A lone tyrosine is the only aromatic residue in a largely helical site crowded with lysines, glutamates and leucines. The site belongs to our target, an ArsR family transcriptional regulator from a Candidatus Woesearchaeota archaeon, possibly one domain of it. Every structure and binding outcome here comes from computation, and none from measurement.

Target: MSKISEEKITKIKEEILSVLYEKSPKALFTKNIADLVIRDITFTQKLLLELEKKNLVSQVSKNSKGQDYLARKRWKLNPKVYSTYQKLV

Starting antibody Fv, numbered sequentially along each chain: VH: EVQLVESGGGLVQPGGSLRLSCAASGFILIIYSIHWVRQAPGKGLEWVASIFAANDDTYYADSVKGRFTISADTSKNTAYLQMNSLRAEDTAVYYCARIHLVPSSGGSVALAYWGQGTLVTVSS VL: DIQMTQSPSSLSASVGDRVTITCRASQSIGNYLAWYQQKPGKAPKLLIYSASTLQSGVPSRFSGSRSGTDFTLTISSLQPEDFATYYCQQAYRKPGPYTFGQGTKVEIK

Backbone model:
Amino acid sequence: MSKISEEKITKIKEEILSVLYEKSPKALFTKNIADLVIRDITFTQKLLLELEKKNLVSQVSKNSKGQDYLARKRWKLNPKVYSTYQKLV
Amino acid sequence: EVQLVESGGGLVQPGGSLRLSCAASGFILIIYSIHWVRQAPGKGLEWVASIFAANDDTYYADSVKGRFTISADTSKNTAYLQMNSLRAEDTAVYYCARIHLVPSSGGSVALAYWGQGTLVTVSS
Amino acid sequence: DIQMTQSPSSLSASVGDRVTITCRASQSIGNYLAWYQQKPGKAPKLLIYSASTLQSGVPSRFSGSRSGTDFTLTISSLQPEDFATYYCQQAYRKPGPYTFGQGTKVEIK
Repeated sequence: MSKISEEKITKIKEEILSVLYEKSPKALFTKNIADLVIRDITFTQKLLLELEKKNLVSQVSKNSKGQDYLARKRWKLNPKVYSTYQKLV
Repeated sequence: EVQLVESGGGLVQPGGSLRLSCAASGFILIIYSIHWVRQAPGKGLEWVASIFAANDDTYYADSVKGRFTISADTSKNTAYLQMNSLRAEDTAVYYCARIHLVPSSGGSVALAYWGQGTLVTVSS
Repeated sequence: DIQMTQSPSSLSASVGDRVTITCRASQSIGNYLAWYQQKPGKAPKLLIYSASTLQSGVPSRFSGSRSGTDFTLTISSLQPEDFATYYCQQAYRKPGPYTFGQGTKVEIK
């Protein structure tokens, strides 16, 4: 089992952000993102949590009662990040 | 492919102002922090300021607090350093630099990408 | 503020020598330390981050280590292109300042 370099992890994070931009306004499940960037779901979720901690992405909870419950998380770009991509990409 | 280009340096009198620009290409600036580091002629490196534009988080060295303002125009992929009340000791080459990694909880704020620098000379 | 005390301030060495440069942090910074190389008229180049992780493209003769608040950059066999000034920088995850050591100039003997 090889260690993934920090440089490669940064590239994967950039891919995740690009995918979320391309599929906006649709929020994507972690599995969908993992498939699009061709990585396993657990690793993809770890990276998404790191990006959320830095205010680049947000989770979208789904519950008809508004409760913060999900067995599976959906993700989108934060609005400031989305608008930046829209102007530059 | 990652490139940073500083501009706006020049000669200015004490008490004057300058605005430096750092034009970024090959990456989206809002997802990284951008730093200004300066080097007086014949001296070492001094960290000056940083910005993480996604949060508008800004930080300054004590030597420049209240006089310098770091900012970013994310739509132009450009960071700025507004320098006011300039002093002779602010004379330096000013570099902009980008952190190595997309920020993480365990990540280093190591500066992997640097511009060429722009010279600011403060003298009468 | 976290002070970074770098030593020596300069040294002379021959090609093939083992060179060691040290930085001491005034308080614990974990592994949040970077090493840079700078040649005259050029921007600094990142060599090592997180105390011991080599930046991509940096030769394996460079290594970094930590013992408590003492950090060491080692060049196992000095090459002609390694004559430069070296800086440490604390990059502790708390907000700045992200202070540099004063530098170590490595000169040809």

At the start, heavy-chain Ile28 rests against that tyrosine, target Tyr85, and against target Leu88. The three heavy-chain CDR loops supply most contacts, helped by the framework, while light-chain Tyr49 meets target Glu6. Each candidate is built on the working design, the best so far, and compared with it.

Q: What happens with heavy-chain Ile30→Asp/Leu101→Asn?

A: The result is a large predicted loss. Ile30 in CDR-H1 lies against target Lys80, Val81 and Thr84, and Leu101 in CDR-H3 against target Glu6. With both made polar, no reliable complex emerges. Losing nonpolar surface may matter, but neither substitution can be blamed alone.

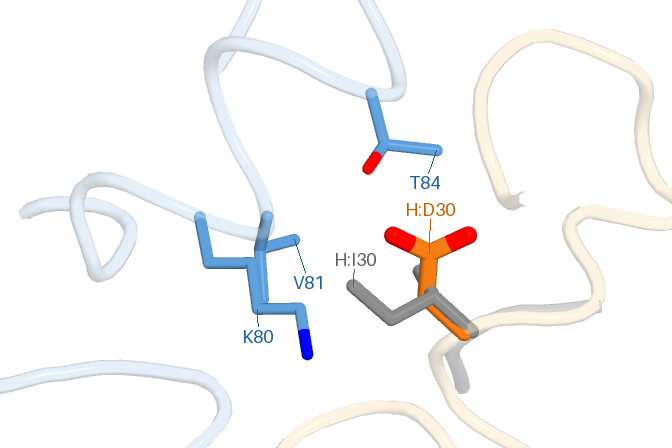
Heavy-chain Ile30→Asp is overlaid on the earlier pose near target Lys80, Val81 and Thr84, with the old side chain gray, the new orange and the target blue. Each close-up shows one of several predicted models, with close polar atoms joined by dashes; some don't hold up in repeat predictions, and the text doesn't count them.

Q: And heavy-chain Tyr32→Arg/His100→Thr?

A: Predicted affinity is far lower. Tyr32 in CDR-H1 touches target Thr10 and hydrogen-bonds to target Glu14, while His100 in CDR-H3 hydrogen-bonds to target Glu7. Both rings go at once, and the model cannot place the antibody with confidence.

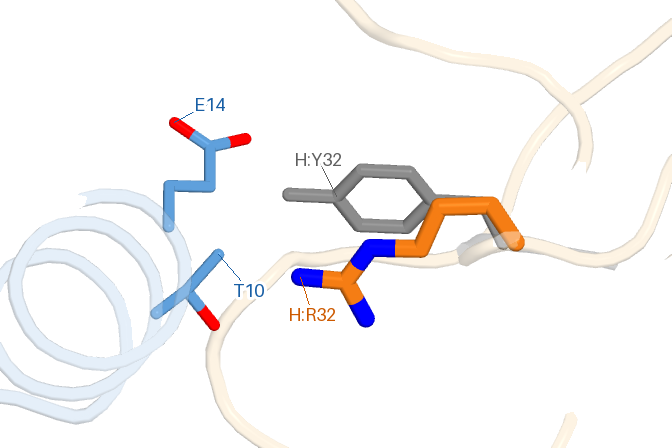
Heavy-chain Tyr32→Arg is overlaid on the earlier pose beside target Thr10 and Glu14.

Q: How does heavy-chain Ala54→Pro/Val102→Leu fare?

A: It is predicted to destabilize the complex greatly. Ala54 in CDR-H2 only grazes the target, whereas Val102 in CDR-H3 contacts target Thr10 and Lys13, its backbone hydrogen-bonding to the former. No dependable pose remains. Proline could distort its loop, or leucine could fit poorly.

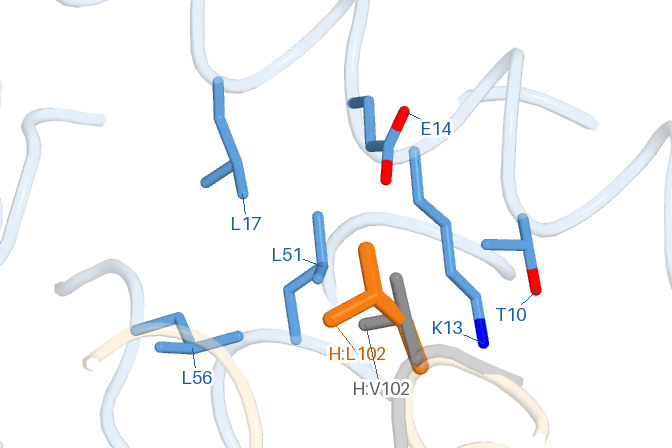
Heavy-chain Val102→Leu is shown with target Thr10, Lys13, Glu14 and Leu17.

Q: What about heavy-chain Ser33→Tyr in CDR-H1?

A: This candidate is much less likely to bind, by the model. Ser33 has no steady target contact, and the tyrosine version has no trustworthy pose, so the contacts offer no explanation.

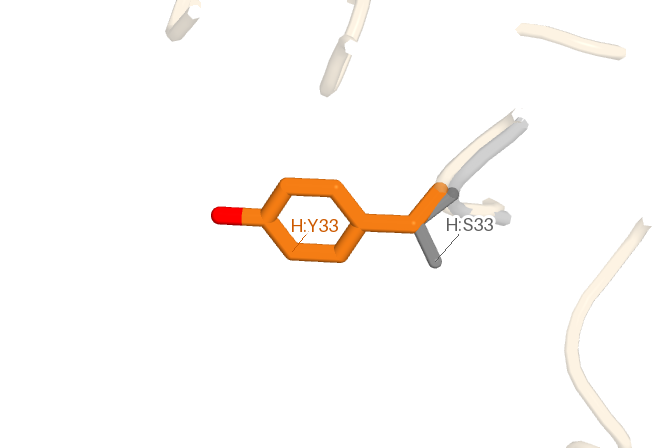
Heavy-chain Ser33→Tyr is overlaid on the earlier pose, with no target residue close enough to draw.

Q: What follows from heavy-chain Ser105→Leu with light-chain Tyr49→Gly?

A: The pair is predicted to be strongly deleterious. Ser105 in CDR-H3 touches target Lys53, and framework Tyr49 touches target Glu6. The new placement is uncertain, and either added bulk or the missing ring could be responsible.

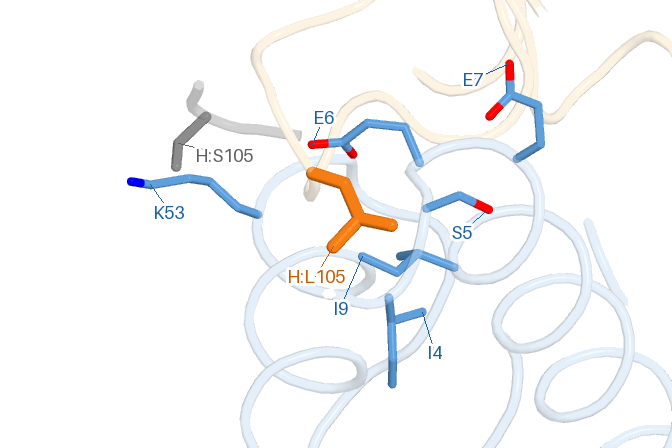
Heavy-chain Ser105→Leu is overlaid on the earlier pose, with target Glu6 and Lys53 among the residues drawn.

Q: What does heavy-chain Phe52→Tyr/Leu101→Ala do?

A: It brings a large predicted gain and becomes the working design. Phe52 in CDR-H2 lay against target Lys54 and Leu56. Tyrosine keeps the Lys54 contact and adds a hydrogen bond to that residue's backbone, a plausible use of its hydroxyl. Ala101 only skims target Glu6 and Thr10.

Elsewhere, heavy-chain His100 now bonds to target Glu6, and the heavy-chain Ala54 backbone to target Asn55. Contacts from heavy-chain Ser104 to target Glu50 and light-chain Tyr49 to target Glu6 fade. The credit belongs to the pair.

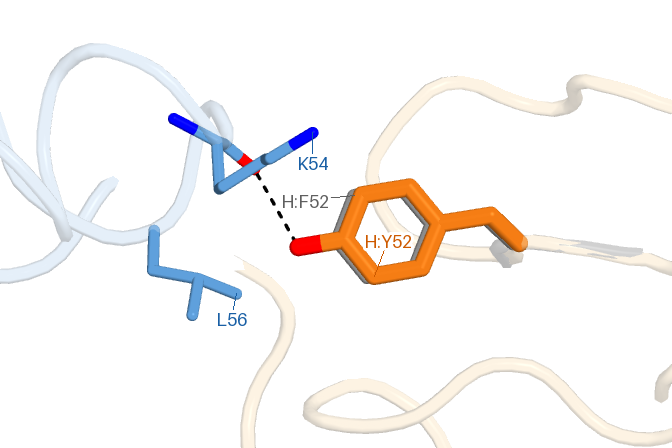
Heavy-chain Phe52→Tyr is shown with target Lys54 and Leu56.

Q: What of heavy-chain Tyr32→Lys alone?

A: Predicted affinity is much lower, and no convincing pose forms. Lysine could in principle pair with target Glu14, but it lacks the ring that rests on target Thr10. Together with the arginine candidate, this suggests that positive charge cannot replace tyrosine's shape and hydrogen bond.

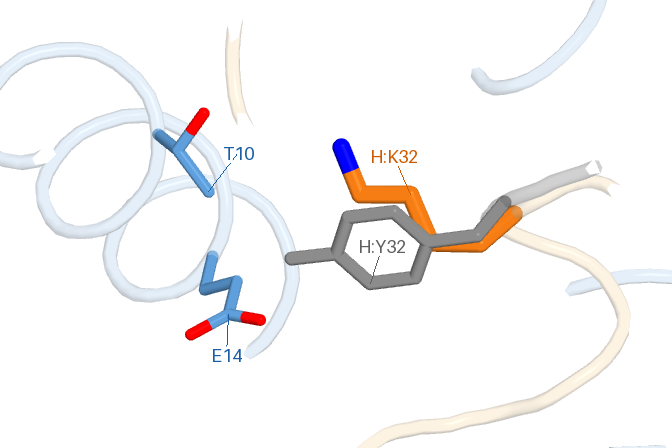
Heavy-chain Tyr32→Lys is overlaid on the earlier pose near target Thr10 and Glu14.

Q: Where does heavy-chain Tyr52→Ile/His100→Asp lead?

A: It leads to a large predicted loss, with the placement unresolved. Isoleucine has no hydroxyl for the target Lys54 backbone, and aspartate brings negative charge where histidine bonded to target Glu6. Either could hurt.

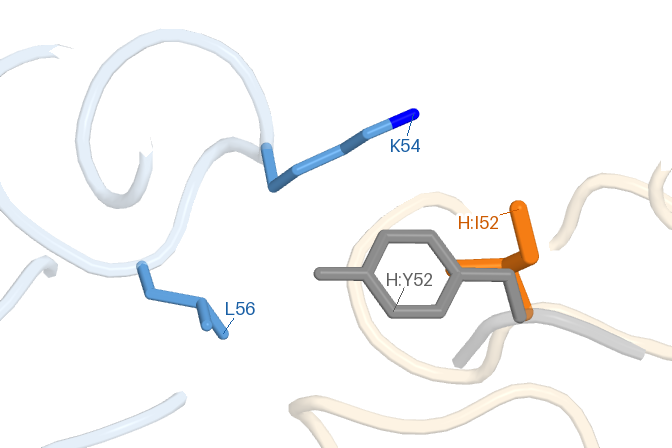
Heavy-chain Tyr52→Ile is overlaid on the earlier pose beside target Lys54 and Leu56.

Q: How does the isomer swap heavy-chain Ile30→Leu turn out?

A: It is predicted to be deleterious. Leucine still meets target Lys80, Val81 and Thr84, but heavy-chain framework Thr74 loses its hydrogen bond to target Thr84. Isoleucine's branching near the backbone may suit this spot better.

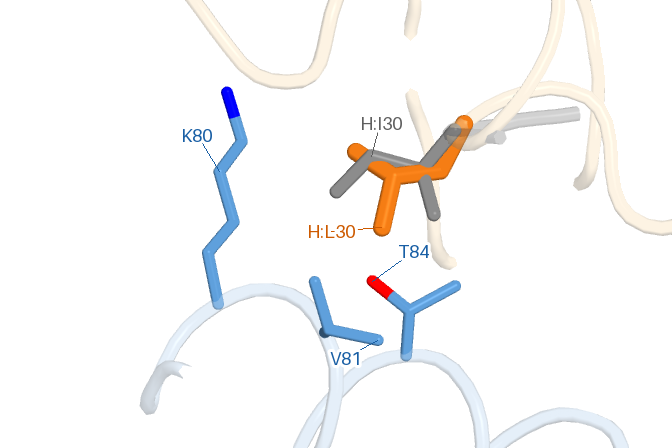
Heavy-chain Ile30→Leu is shown against target Lys80, Val81 and Thr84.

Q: And heavy-chain Ile30→Arg/Asn55→Ser?

A: By the model, binding is far less likely, and no pose is credible. Arginine would put positive charge near target Lys80, while the shorter serine may not preserve the CDR-H2 asparagine's hydrogen bond to target Asn55. Their effects cannot be separated.

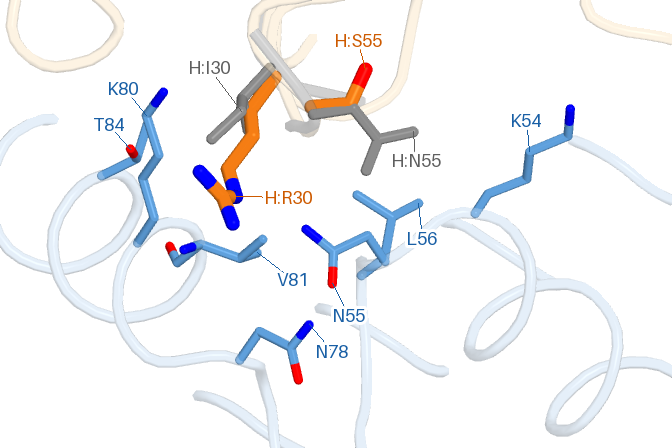
Heavy-chain Ile30→Arg/Asn55→Ser is overlaid on the earlier pose near target Asn55, Lys80, Val81 and Thr84.

Q: What comes of heavy-chain Ser104→Ile in CDR-H3?

A: The substitution is predicted to be neutral. Serine brushes target Lys13, Glu50 and Lys54, and isoleucine makes firmer contact with Glu50. Nonpolar bulk apparently earns little among these charges, and serine stays.

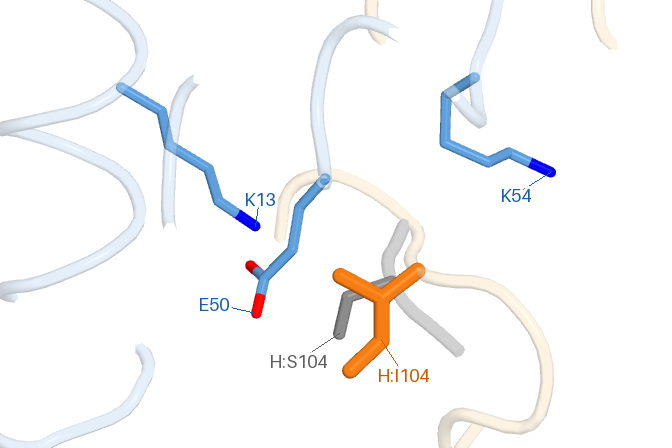
Heavy-chain Ser104→Ile is shown with target Lys13, Glu50 and Lys54.

Q: What happens with light-chain Gln55→Tyr in CDR-L2?

A: Predicted affinity is higher, and the substitution joins the working design. Glutamine hardly reached target Glu7, whereas tyrosine lies against it. Light-chain Tyr49 also gains contact with target Glu6 and Glu7, and heavy-chain Ala101 with target Glu6. The broad ring probably helps cover the nonpolar stems of these glutamates.

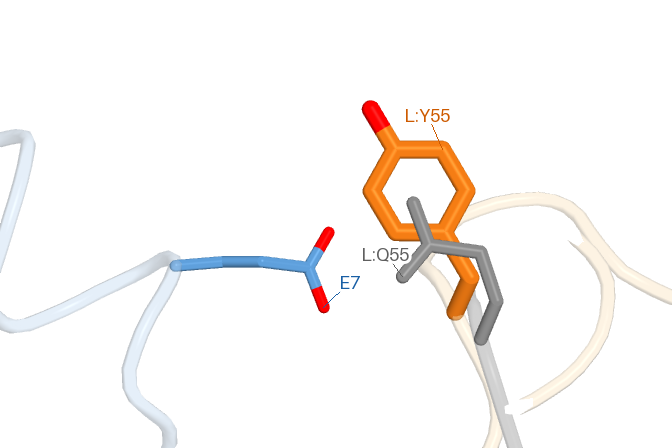
Light-chain Gln55→Tyr is shown beside target Glu7.

Q: What about heavy-chain Tyr52→Ile with light-chain Ser50→Gly?

A: Together they are predicted to destabilize the complex severely, leaving no reliable pose. Ser50 in CDR-L2 only grazes target Glu6, so suspicion falls on losing Tyr52's ring and hydrogen bond at target Lys54. Still, Tyr52→Ile is never tested alone.

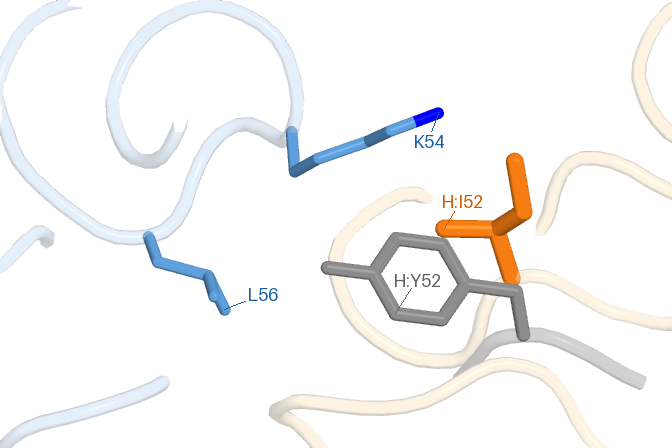
Heavy-chain Tyr52→Ile is shown with target Lys54 and Leu56.

Q: How does heavy-chain Ser33→Tyr behave on the present working design?

A: Predicted affinity is about unchanged, so serine is kept. The previously contact-free position now brushes target Lys54. Heavy-chain Thr74 gains packing with target Thr84, while light-chain Ser56 loses a backbone hydrogen bond to target Glu7. The contrast with the earlier large predicted loss suggests that the surrounding sequence matters.

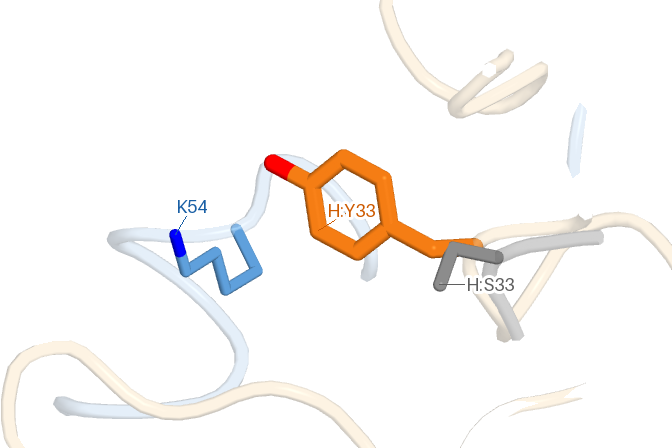
Heavy-chain Ser33→Tyr is shown near target Lys54.

Q: What does heavy-chain Ile31→Leu with light-chain Pro97→Thr give?

A: It gives a large predicted loss. Leu31 in CDR-H1 keeps isoleucine's contacts with target Leu17 and Leu56 and adds target Glu14. Position 97 in CDR-L3 has no steady contact either way. Heavy-chain Ser105 and Ser108 and light-chain Ser56 lose their links to target Lys53, Glu6 and Glu7, respectively. Either substitution might shift the loops.

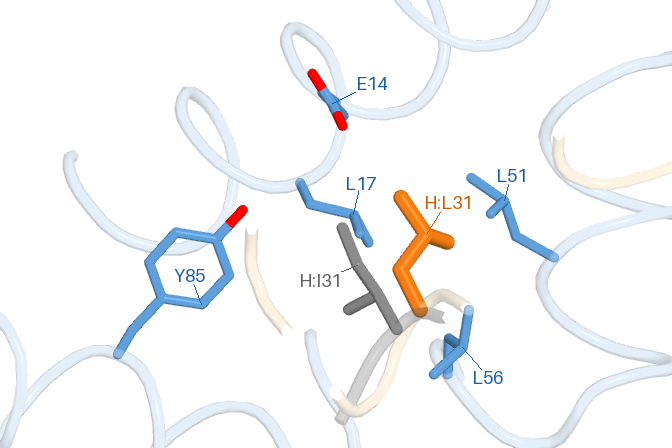
Heavy-chain Ile31→Leu is shown with target Glu14, Leu17 and Leu56.

Q: And heavy-chain Ser105→Gly?

A: The model predicts essentially no change, and serine remains. Contact with target Lys53 gives way to a faint touch on target Lys54. The same heavy-chain Ser108 and light-chain Ser56 hydrogen bonds disappear, while heavy-chain Thr74 gains packing with target Thr84. Those lost contacts therefore seem insufficient to explain the previous result.

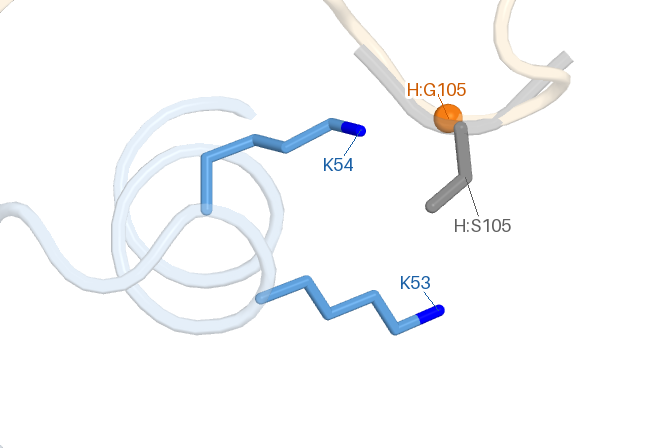
Heavy-chain Ser105→Gly is shown near target Lys53 and Lys54.

Q: What is the effect of heavy-chain Val102→Ile/Pro103→Ile in CDR-H3?

A: The pair is predicted to be beneficial and enters the working design. Ile102 retains valine's contacts and adds a backbone hydrogen bond to target Lys13. Ile103 only skims target Glu6, Lys13 and Lys54, where proline pressed against Lys54. Heavy-chain Thr74 gains packing with target Thr84, while heavy-chain Ser105 and Ser108 let go of target Lys53 and Glu6. The loop may settle better, though neither substitution is isolated.

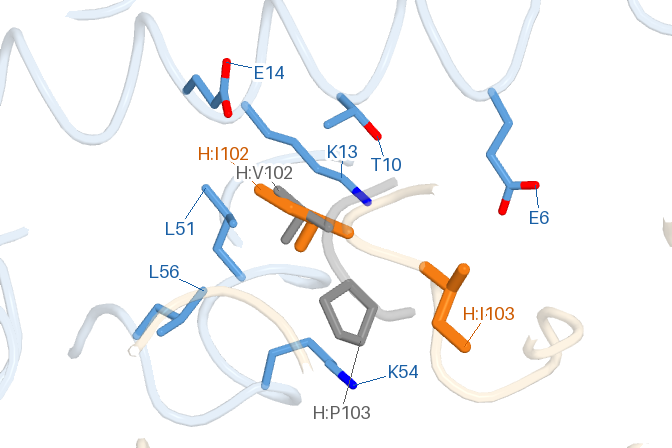
Heavy-chain Val102→Ile/Pro103→Ile is shown with target Glu6, Thr10, Lys13 and Lys54.

Q: How does heavy-chain Ala53→Leu/Ser104→Asn fare?

A: Predicted affinity is far lower. Position 53 in CDR-H2 keeps its backbone hydrogen bond to target Lys80, and position 104 still touches target Glu50. Heavy-chain Ala54 gains packing with target Asn55, but heavy-chain Asn55 loses its hydrogen bond there. Heavy-chain Thr74 and Ser75 also lose their bond to target Thr84 and contact with target Lys87, respectively. Leucine's bulk may displace this flank, though asparagine could contribute.

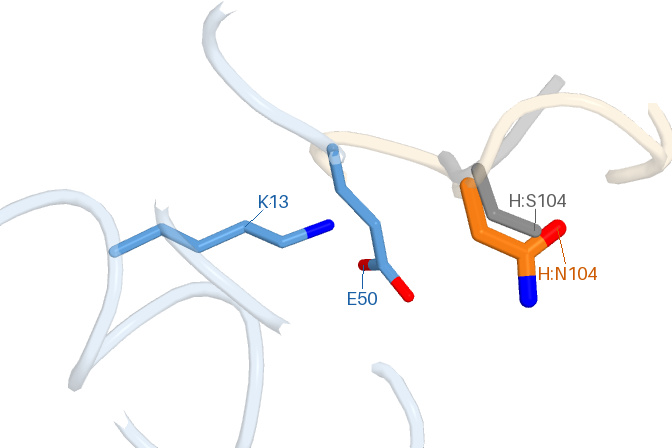
Heavy-chain Ser104→Asn is shown with target Lys13 and Glu50.

The best design overall carries heavy-chain Phe52→Tyr/Leu101→Ala/Val102→Ile/Pro103→Ile and light-chain Gln55→Tyr. It shows a large predicted gain over the start, and its interface is modelled with confidence.

Final design: VH: EVQLVESGGGLVQPGGSLRLSCAASGFILIIYSIHWVRQAPGKGLEWVASIYAANDDTYYADSVKGRFTISADTSKNTAYLQMNSLRAEDTAVYYCARIHAIISSGGSVALAYWGQGTLVTVSS VL: DIQMTQSPSSLSASVGDRVTITCRASQSIGNYLAWYQQKPGKAPKLLIYSASTLYSGVPSRFSGSRSGTDFTLTISSLQPEDFATYYCQQAYRKPGPYTFGQGTKVEIK

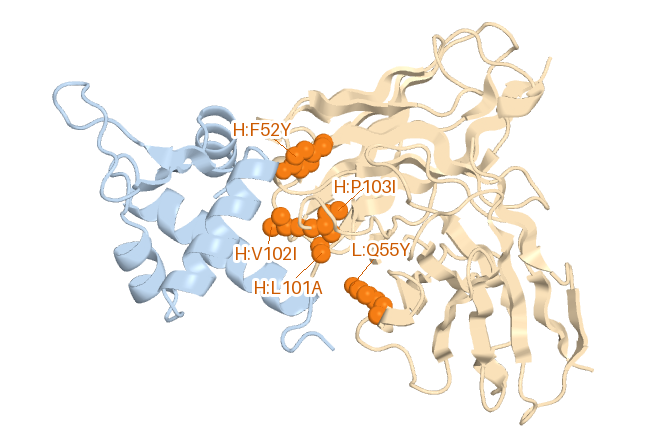
The whole final complex has the target pale blue, the binder pale orange and the side chains that differ from the start as orange spheres.

So what does this target want? The predictions favor heavy-chain isoleucines at 28, 30 and 31, covering target Tyr85 and Leu88, Val81 and Thr84, and Leu17 and Leu56, respectively. They favor tyrosines that combine packing with hydrogen bonding, heavy-chain Tyr32 at target Thr10 and Glu14 and heavy-chain Tyr52 at target Lys54, and they reward light-chain Tyr55 beside target Glu7.

In CDR-H3, the preferred combination is His100 bonding to target Glu6, a small Ala101, and isoleucines at 102 and 103, with the first anchored to target Thr10 and Lys13. Heavy-chain Asn55 and Asp56 supply a hydrogen bond to target Asn55 and a salt bridge to target Lys80, though Asp56 is never varied. Heavy-chain 104 and 105 each tolerate the one substitution tried alone.

The predictions argue against lysine at heavy-chain 32 and leucine at heavy-chain 30. More tentatively, since the evidence comes from pairs, they disfavor charge at heavy-chain 30, loss of the ring at 52 or 100, and extra bulk at 53 or proline at 54.